# Substitutions in a minibinder against a plant cupin domain

The surface this binder covers is made mostly of β-strands, with a few adjoining loops. It presents tryptophan, phenylalanine and tyrosine rings alongside backbone groups available for hydrogen bonding. It belongs to the (S)-ureidoglycine aminohydrolase cupin domain-containing protein of Mesangiospermae, a group of flowering plants.

Target sequence: MAMEIEEKMGIKIQSNPPESKLTQLGVRTWPKWGCPPSKFPWTYSAKETCYLLKGKVKVYPDGHNEFVEFGAGDLVEFPKGMSCTWDVSETVDKHYNFE

Starting binder, 63 residues in three helices: QQQEEQEEADREAARQFITAARSTKEEGGDVRAMIEYQRKIFEESGSPILQRAVEDAVDEFLQ

Co-folded model of the target and the binder:
Amino acid sequence: MAMEIEEKMGIKIQSNPPESKLTQLGVRTWPKWGCPPSKFPWTYSAKETCYLLKGKVKVYPDGHNEFVEFGAGDLVEFPKGMSCTWDVSETVDKHYNFE
Amino acid sequence: QQQEEQEEADREAARQFITAARSTKEEGGDVRAMIEYQRKIFEESGSPILQRAVEDAVDEFLQ
Repeated sequence: MAMEIEEKMGIKIQSNPPESKLTQLGVRTWPKWGCPPSKFPWTYSAKETCYLLKGKVKVYPDGHNEFVEFGAGDLVEFPKGMSCTWDVSETVDKHYNFE
Repeated sequence: QQQEEQEEADREAARQFITAARSTKEEGGDVRAMIEYQRKIFEESGSPILQRAVEDAVDEFLQ
């Protein structure tokens, strides 16, 4: 049974989605990206959907003092136009898709 | 059309990598580890855009 989709500050997270959903979306064929622990600013020029194989990340959308946290096994969607800071506390390995 | 979308995605991934590398160097972190980690991923892609981003990062941050 798939976990509920949570949404906070425009970011949607589904923890441990079923493999059938990953297959339907084609997630494992998407290109890969990753980095060791680091902190950097980012602005989304397009909506991103990504699936983390490894990692632990706090994303701080600009204008808020709150964060959204996600990690290994999470399917995450970021809205186009959002500016934020990525705070990576565990090395990230993810598949990503921009639309 | 599909080629242009793939190249745009590659450019976005490259930009995120360079941004992360620059921030790591500015904060006194291990920028070599950052670049070497991403090199493994980007070299497997076969994308010239991504491979060039690794070369550019080496030139800018490790020299």

All structures here, and all verdicts on whether a substitution strengthens, weakens or maintains binding, come from computation rather than measurement.

At the outset, the binder's helix 1 lies along target W33, F40, W42, Y96 and F98, while helix 2 follows the target from K32 to P36. Each round alters the template, meaning the best design so far. Residues belong to the binder unless assigned to the target.

## Round 1: A13Q, F17W, F42Y

With A13Q, F17W and F42Y, predicted affinity falls. In helix 1, Q13 reaches more target rings than alanine but loses the backbone hydrogen bond to target W33, and W17 settles against target W33 and W42. In helix 2, Y42 only grazes the target W33 ring that phenylalanine rested on. R15 also loses its grip, so the added bulk may displace helix 1. The template is unchanged.

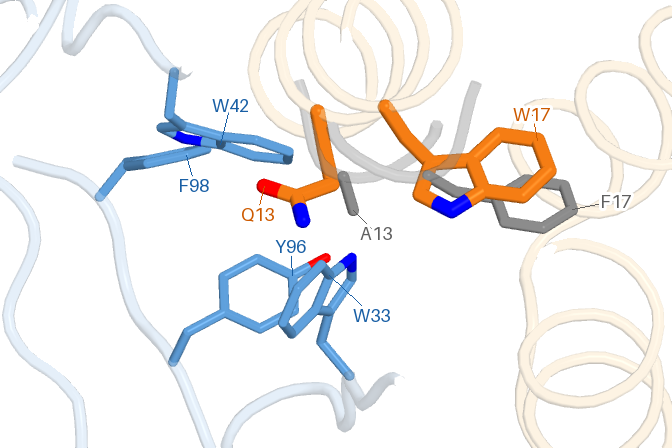
A13Q and F17W near target W33, W42, Y96 and F98, with old side chains gray, new ones orange and target residues blue. Here and below, any dashes link polar atoms that lie close in one sampled model; some don't hold up in repeat predictions, and the text doesn't count them.

## Round 2: T24S, Q38F, I41Y

T24S, Q38F and I41Y score far below the template in the prediction and are discarded. Before the change, T24 brushes target S38, Q38 hydrogen-bonds to the backbone of target G34, and I41 rests on target K32 and W33. The variant cannot be placed reliably, so crowding by the new rings on helix 2 is only a guess.

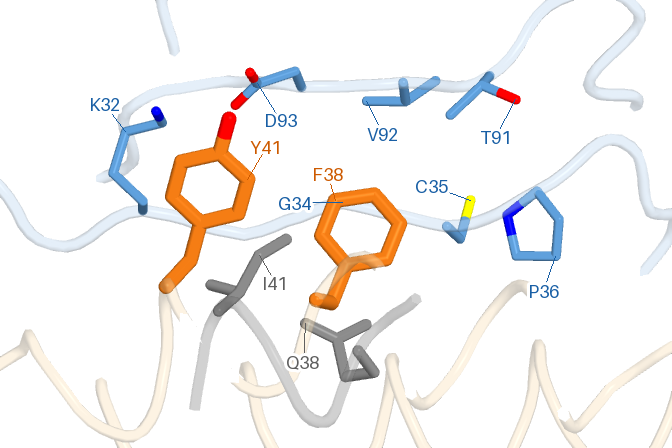
Q38F and I41Y near target K32, G34, C35 and D93.

## Round 3: Q16I, M34F

Q16I with M34F is expected to hurt badly, and the template stays. Q16 lies among target W33, F40 and W42. The shorter, branched isoleucine exchanges target F40 for F98, while T19 also leaves target F40 and R15 loses its bond to the target T43 backbone. On helix 2, F34 adds contact with target S38. The loosening of helix 1 is a plausible cause, though neither substitution is isolated.

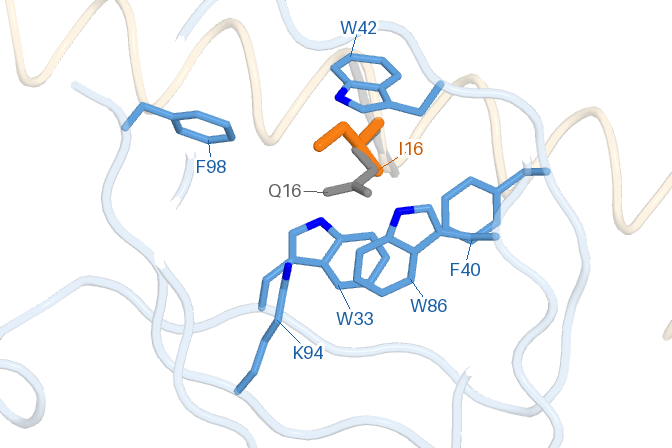
Q16I among target W33, F40, W42 and F98.

## Round 4: E27Q, Q51M

E27Q and Q51M come out ahead in the prediction and enter the template. At the end of helix 1, E27 only skims target K39, whereas Q27 hydrogen-bonds to its backbone. An amide can donate a hydrogen bond where a carboxylate cannot, which may explain the gain. Position 51 in helix 3 has no persistent contact before or after, but could contribute indirectly.

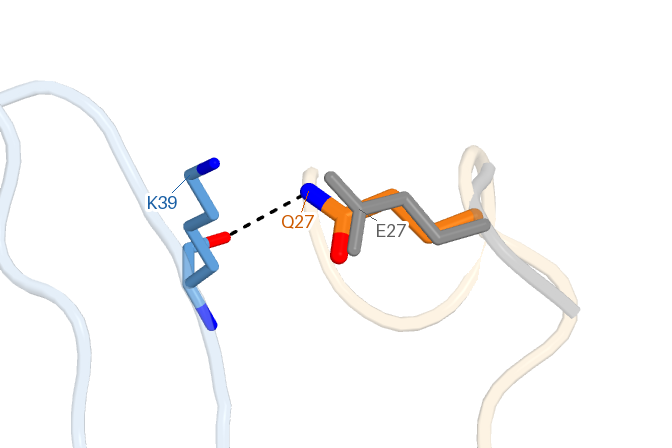
E27Q beside target K39.

## Round 5: F17G

F17G raises predicted affinity and is carried forward. Neither residue does more than graze target W33, and the differences appear elsewhere. Q6 now meets target P31, D10 hydrogen-bonds to target Y96, and I41 reaches target D93, while Q38 loses its contacts. Glycine usually destabilizes a helix, but here removing a large ring may let the binder seat more closely.

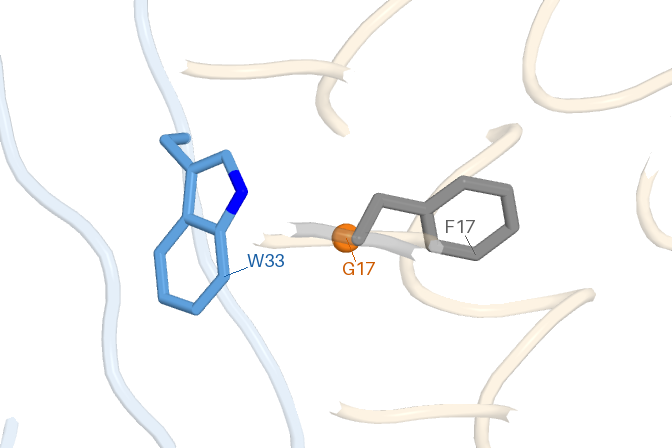
F17G beside target W33.

## Round 6: E12W

After E12W, predicted affinity falls sharply, so glutamate stays. In helix 1, E12 lies against target W42 and F98 and hydrogen-bonds to the side chain and backbone of target S45. Tryptophan spreads onto target Y44, E48 and Y96 but forfeits those bonds, and the contacts Q6 and D10 just gained disappear. A broader footprint apparently cannot replace a well-placed polar group.

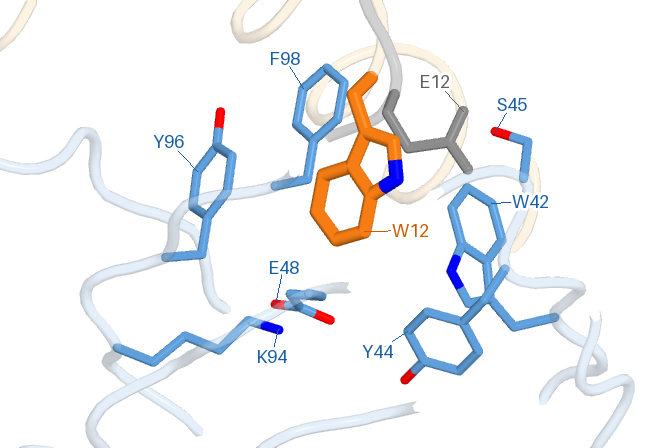
E12W near target W42, Y44, S45, Y96 and F98.

## Round 7: D10Y, R15K, A20V

D10Y, R15K and A20V, all in helix 1, land far behind in the prediction and are dropped. Y10 touches target P31 in place of aspartate's bond to target Y96. K15 keeps contact with target W42 but misses the target T43 backbone, which arginine's longer, forked end reaches. V20 adds target W33 to its contact with F40. The lost hydrogen bonds and the extra bulk are both suspects.

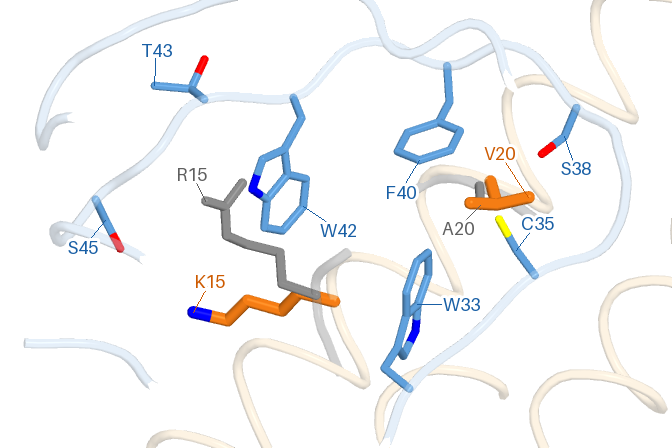
A20V and R15K near target W33, F40, W42 and T43.

## Round 8: E8R, S23A

E8R with S23A leaves predicted affinity about level, and the template is retained. Position 8 in helix 1 stays clear of the target with either charge. A23 meets target F40 as serine does, suggesting that the hydroxyl is dispensable. E12 loses contact with target W42 and its bond to the target S45 backbone, at no evident net cost.

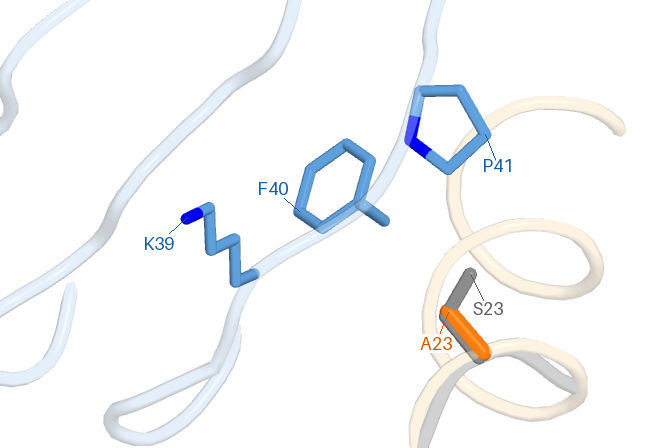
S23A near target K39, F40 and P41.

## Round 9: S45F

S45F scores below the template in the prediction and is set aside. The binder's S45, in helix 2, touches target P31 and hydrogen-bonds to the backbone of target K32. Phenylalanine extends over target T29, W30 and H95 but cannot make that bond, and I41 loses target G34. A small hydroxyl seems better suited to this stretch of backbone.

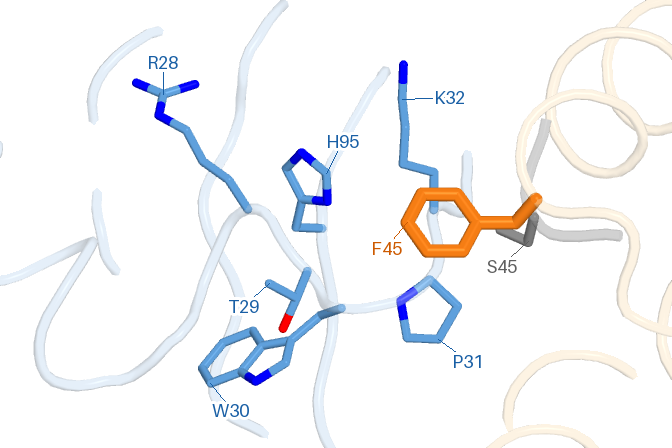
S45F near target T29, W30, P31, K32 and H95.

## Round 10: E5A, G29E, M34L

With E5A, G29E and M34L, predicted affinity rises, and all three join the template. Position 5 in helix 1 and position 29 in a loop make no lasting target contact. L34 keeps methionine's contact with target P36 but gives up C35, and Q38 regains its bond to the target G34 backbone. The more compact leucine may help helix 2 settle, although the credit cannot be divided.

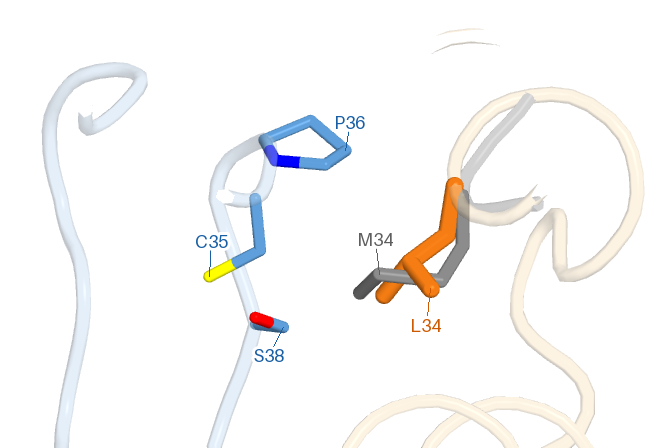
M34L near target C35, P36 and S38.

## Round 11: I41H

I41H is expected to hurt greatly, so isoleucine remains. I41 sits against target K32, W33, G34 and D93. Histidine gains a hydrogen bond to target D93 but leaves G34. Further along helix 2, E44 loses its salt bridge to target K32 and the binder's S45 loses its contacts. The polar ring seems to fit poorly enough to disturb its neighbors.

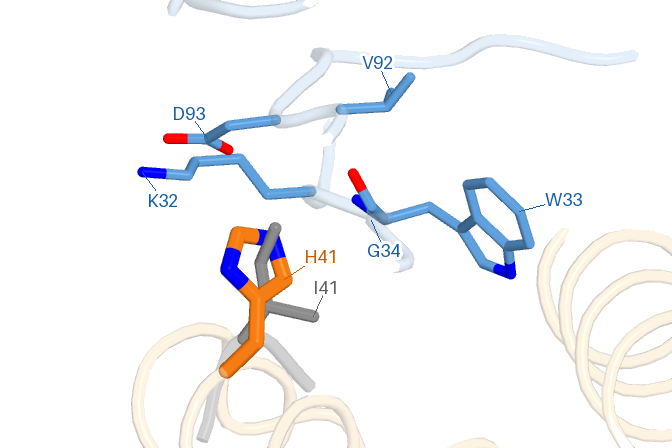
I41H near target K32, W33, G34 and D93.

## Round 12: A9M, I41L, E44Q

A9M, I41L and E44Q come out behind in the prediction and go no further. In helix 1, M9 extends from target F98 to N97. L41 no longer reaches target D93, and neutral Q44 cannot keep the salt bridge to target K32. Q6 and the binder's S45 also lose their contacts. Any of the three substitutions could contribute.

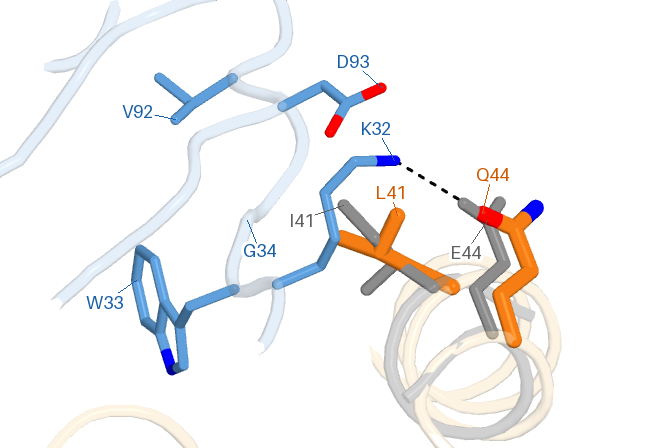
I41L and E44Q near target K32, W33, G34 and D93.

## Round 13: A20K, Y37F, S45F

A20K, Y37F and S45F bring a steep fall in predicted affinity and are not kept. No trustworthy complex emerges, so only the old contacts are known. Lysine puts a long, charged chain where A20 meets target F40. The phenylalanines remove the hydroxyls with which Y37 and the binder's S45 can bond to the backbone of target V92 and K32. Only S45F has been tested alone, with a smaller predicted loss.

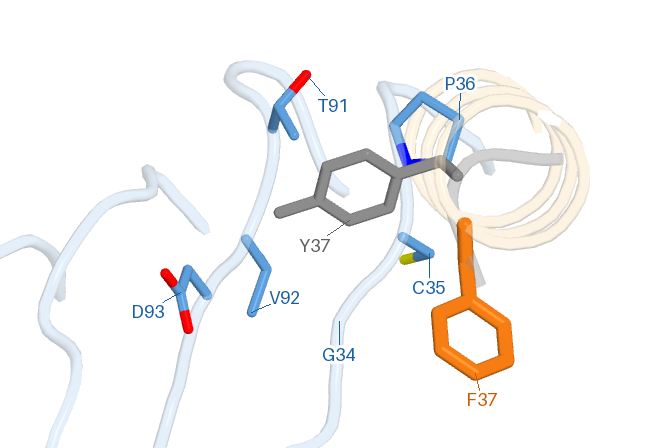
Y37F near target G34, P36, T91 and V92, with the variant laid onto the earlier design's pose.

## Round 14: A9L

A9L scores far below the template in the prediction, so alanine stays. Both residues touch target F98, but with leucine Q6 leaves target P31 and E44 comes close to the like-charged target D93. The Q6 contact also vanishes in the A9M variant, hinting that larger side chains shift this end of helix 1. The contacts do not explain why this loss is the greater one.

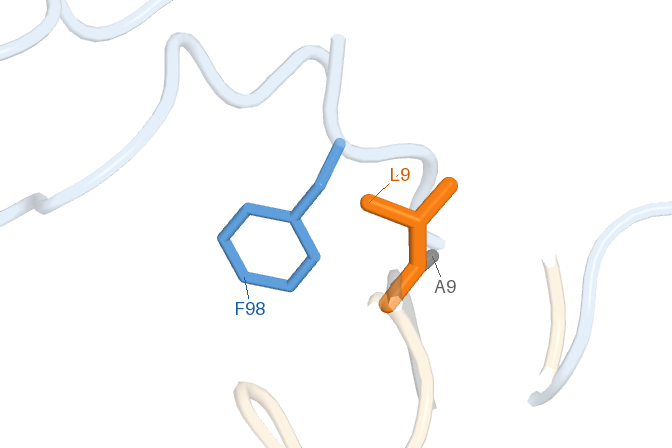
A9L beside target F98.

## Round 15: G17F, Y37M

Under G17F and Y37M, predicted affinity falls, and the template stands. The restored F17 again only skims target W33, and Q6 and D10 lose their contacts, mirroring round 5. In helix 2, M37 still covers target C35, P36 and T91, but lacks tyrosine's contact with target G34 and its bond to the target V92 backbone. Both changes may carry a cost.

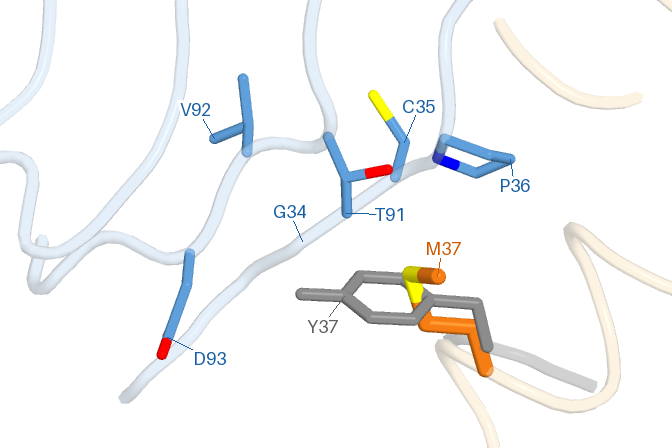
Y37M near target G34, C35, P36, T91 and V92.

## Round 16: E12R, A20V, Y37F

E12R, A20V and Y37F finish far behind in the prediction and are discarded. R12 still hydrogen-bonds to target S45 but loses that residue's backbone and target W42. V20 again reaches target W33. F37 keeps tyrosine's ring contacts and lacks only the bond to target V92. Charge reversal, added bulk and the missing hydroxyl cannot be separated here.

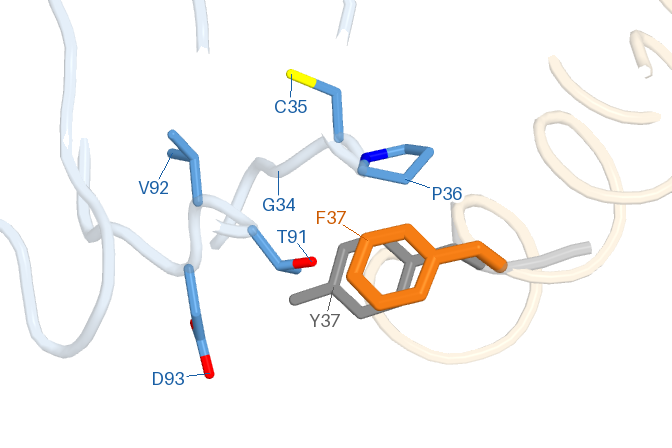
Y37F near target G34, C35, P36, T91 and V92.

## Round 17: Q16R, F42Y, L50F

Q16R, F42Y and L50F are expected to hurt severely, leaving the template as it is. R16 keeps glutamine's aromatic neighbors and forms a salt bridge with target E48, but also approaches the positive target K94, which may offset it. Y42 again withdraws from target W33, and in helix 3, F50 loses leucine's contact with target Y96. I41 loosens too, so the damage may be spread across the interface.

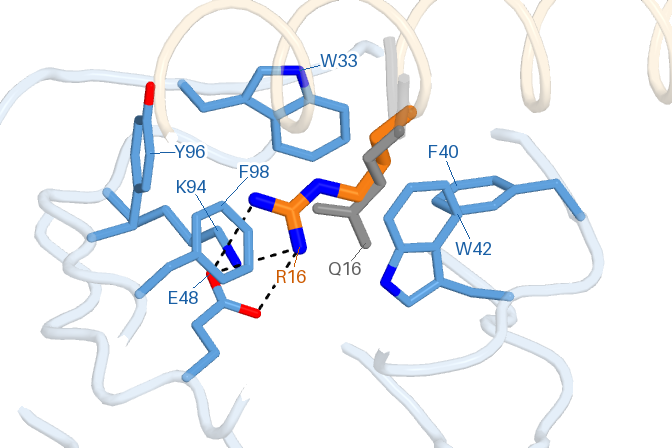
Q16R near target W33, F40, W42, E48 and K94.

## Round 18: E12I, L34Y

E12I with L34Y lowers predicted affinity and is not adopted. I12 preserves contact with target W42 and F98, but its side chain cannot hydrogen-bond to target S45. Y34 adds target C35 to its contact with P36, while T19 leaves target F40. The result is consistent with a need for glutamate at position 12, though tyrosine may share the blame.

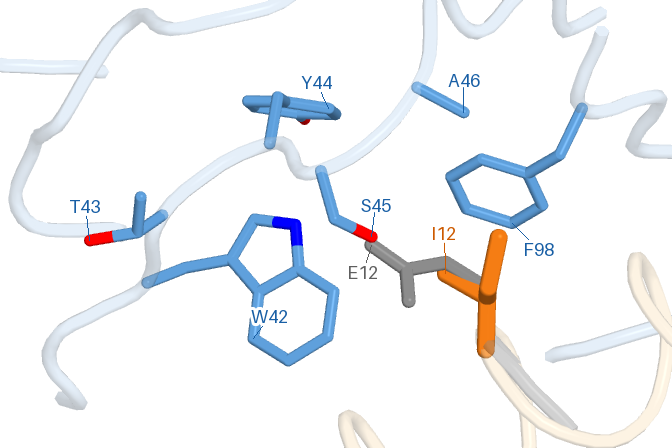
E12I near target W42, S45 and F98.

## Round 19: R15E, A20L, L34Y

R15E, A20L and L34Y score far below the template in the prediction and are dropped. E15 stays against target W42 but loses the bond to the target T43 backbone, plausibly because it cannot donate one. L20 spreads to target W33 and C35, and Y34 also reaches target C35. T19, I41 and the binder's S45 each lose contact, suggesting that the larger residues push the helices out of place.

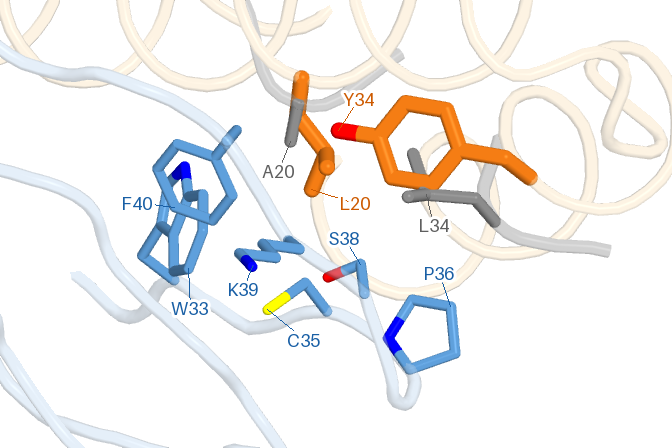
A20L and L34Y near target W33, C35, P36 and F40.

## The resulting design

The best design overall is the template from round 10, carrying E5A, F17G, E27Q, G29E, M34L and Q51M. It scores far above the starting binder in the prediction, and its interface is modelled with confidence.

Final sequence: QQQEAQEEADREAARQGITAARSTKEQGEDVRALIEYQRKIFEESGSPILMRAVEDAVDEFLQ

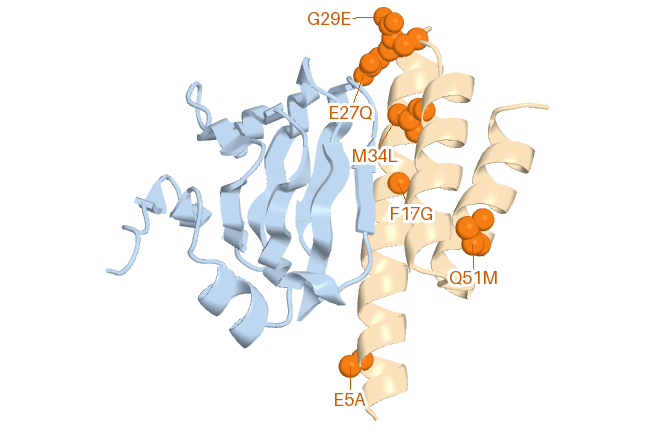
The whole final complex, with the target pale blue, the binder pale orange and side chains that differ from the start as orange spheres.

## What this target wants from a binder

On helix 1, the predictions favor small residues facing the target's rings: alanine at 9 and glycine at 17, each supported by a single substitution. Alanine at 13 and 20 also looks suitable, although these were changed only in combination. Position 23 appears to accept serine or alanine. Among the polar residues, E12 at target S45 has the firmest support. The favored design also keeps D10 at target Y96, R15 at the target T43 backbone, Q16 among the rings and Q27 at the target K39 backbone.

On helix 2, the predictions favor aliphatic isoleucine at 41 and a small hydroxyl at 45. With less direct evidence, they favor L34 against target P36, Y37 and Q38 bonding to the target backbone, F42 against target W33, and an acidic E44 beside target K32. Helix 3 contributes L50 against target Y96.

The main things to avoid are extra bulk at closely fitted positions and the loss of side chains that bond to the target's backbone. Even on this aromatic surface, a larger residue that touches more of the target repeatedly comes with lost contacts nearby and lower predicted affinity.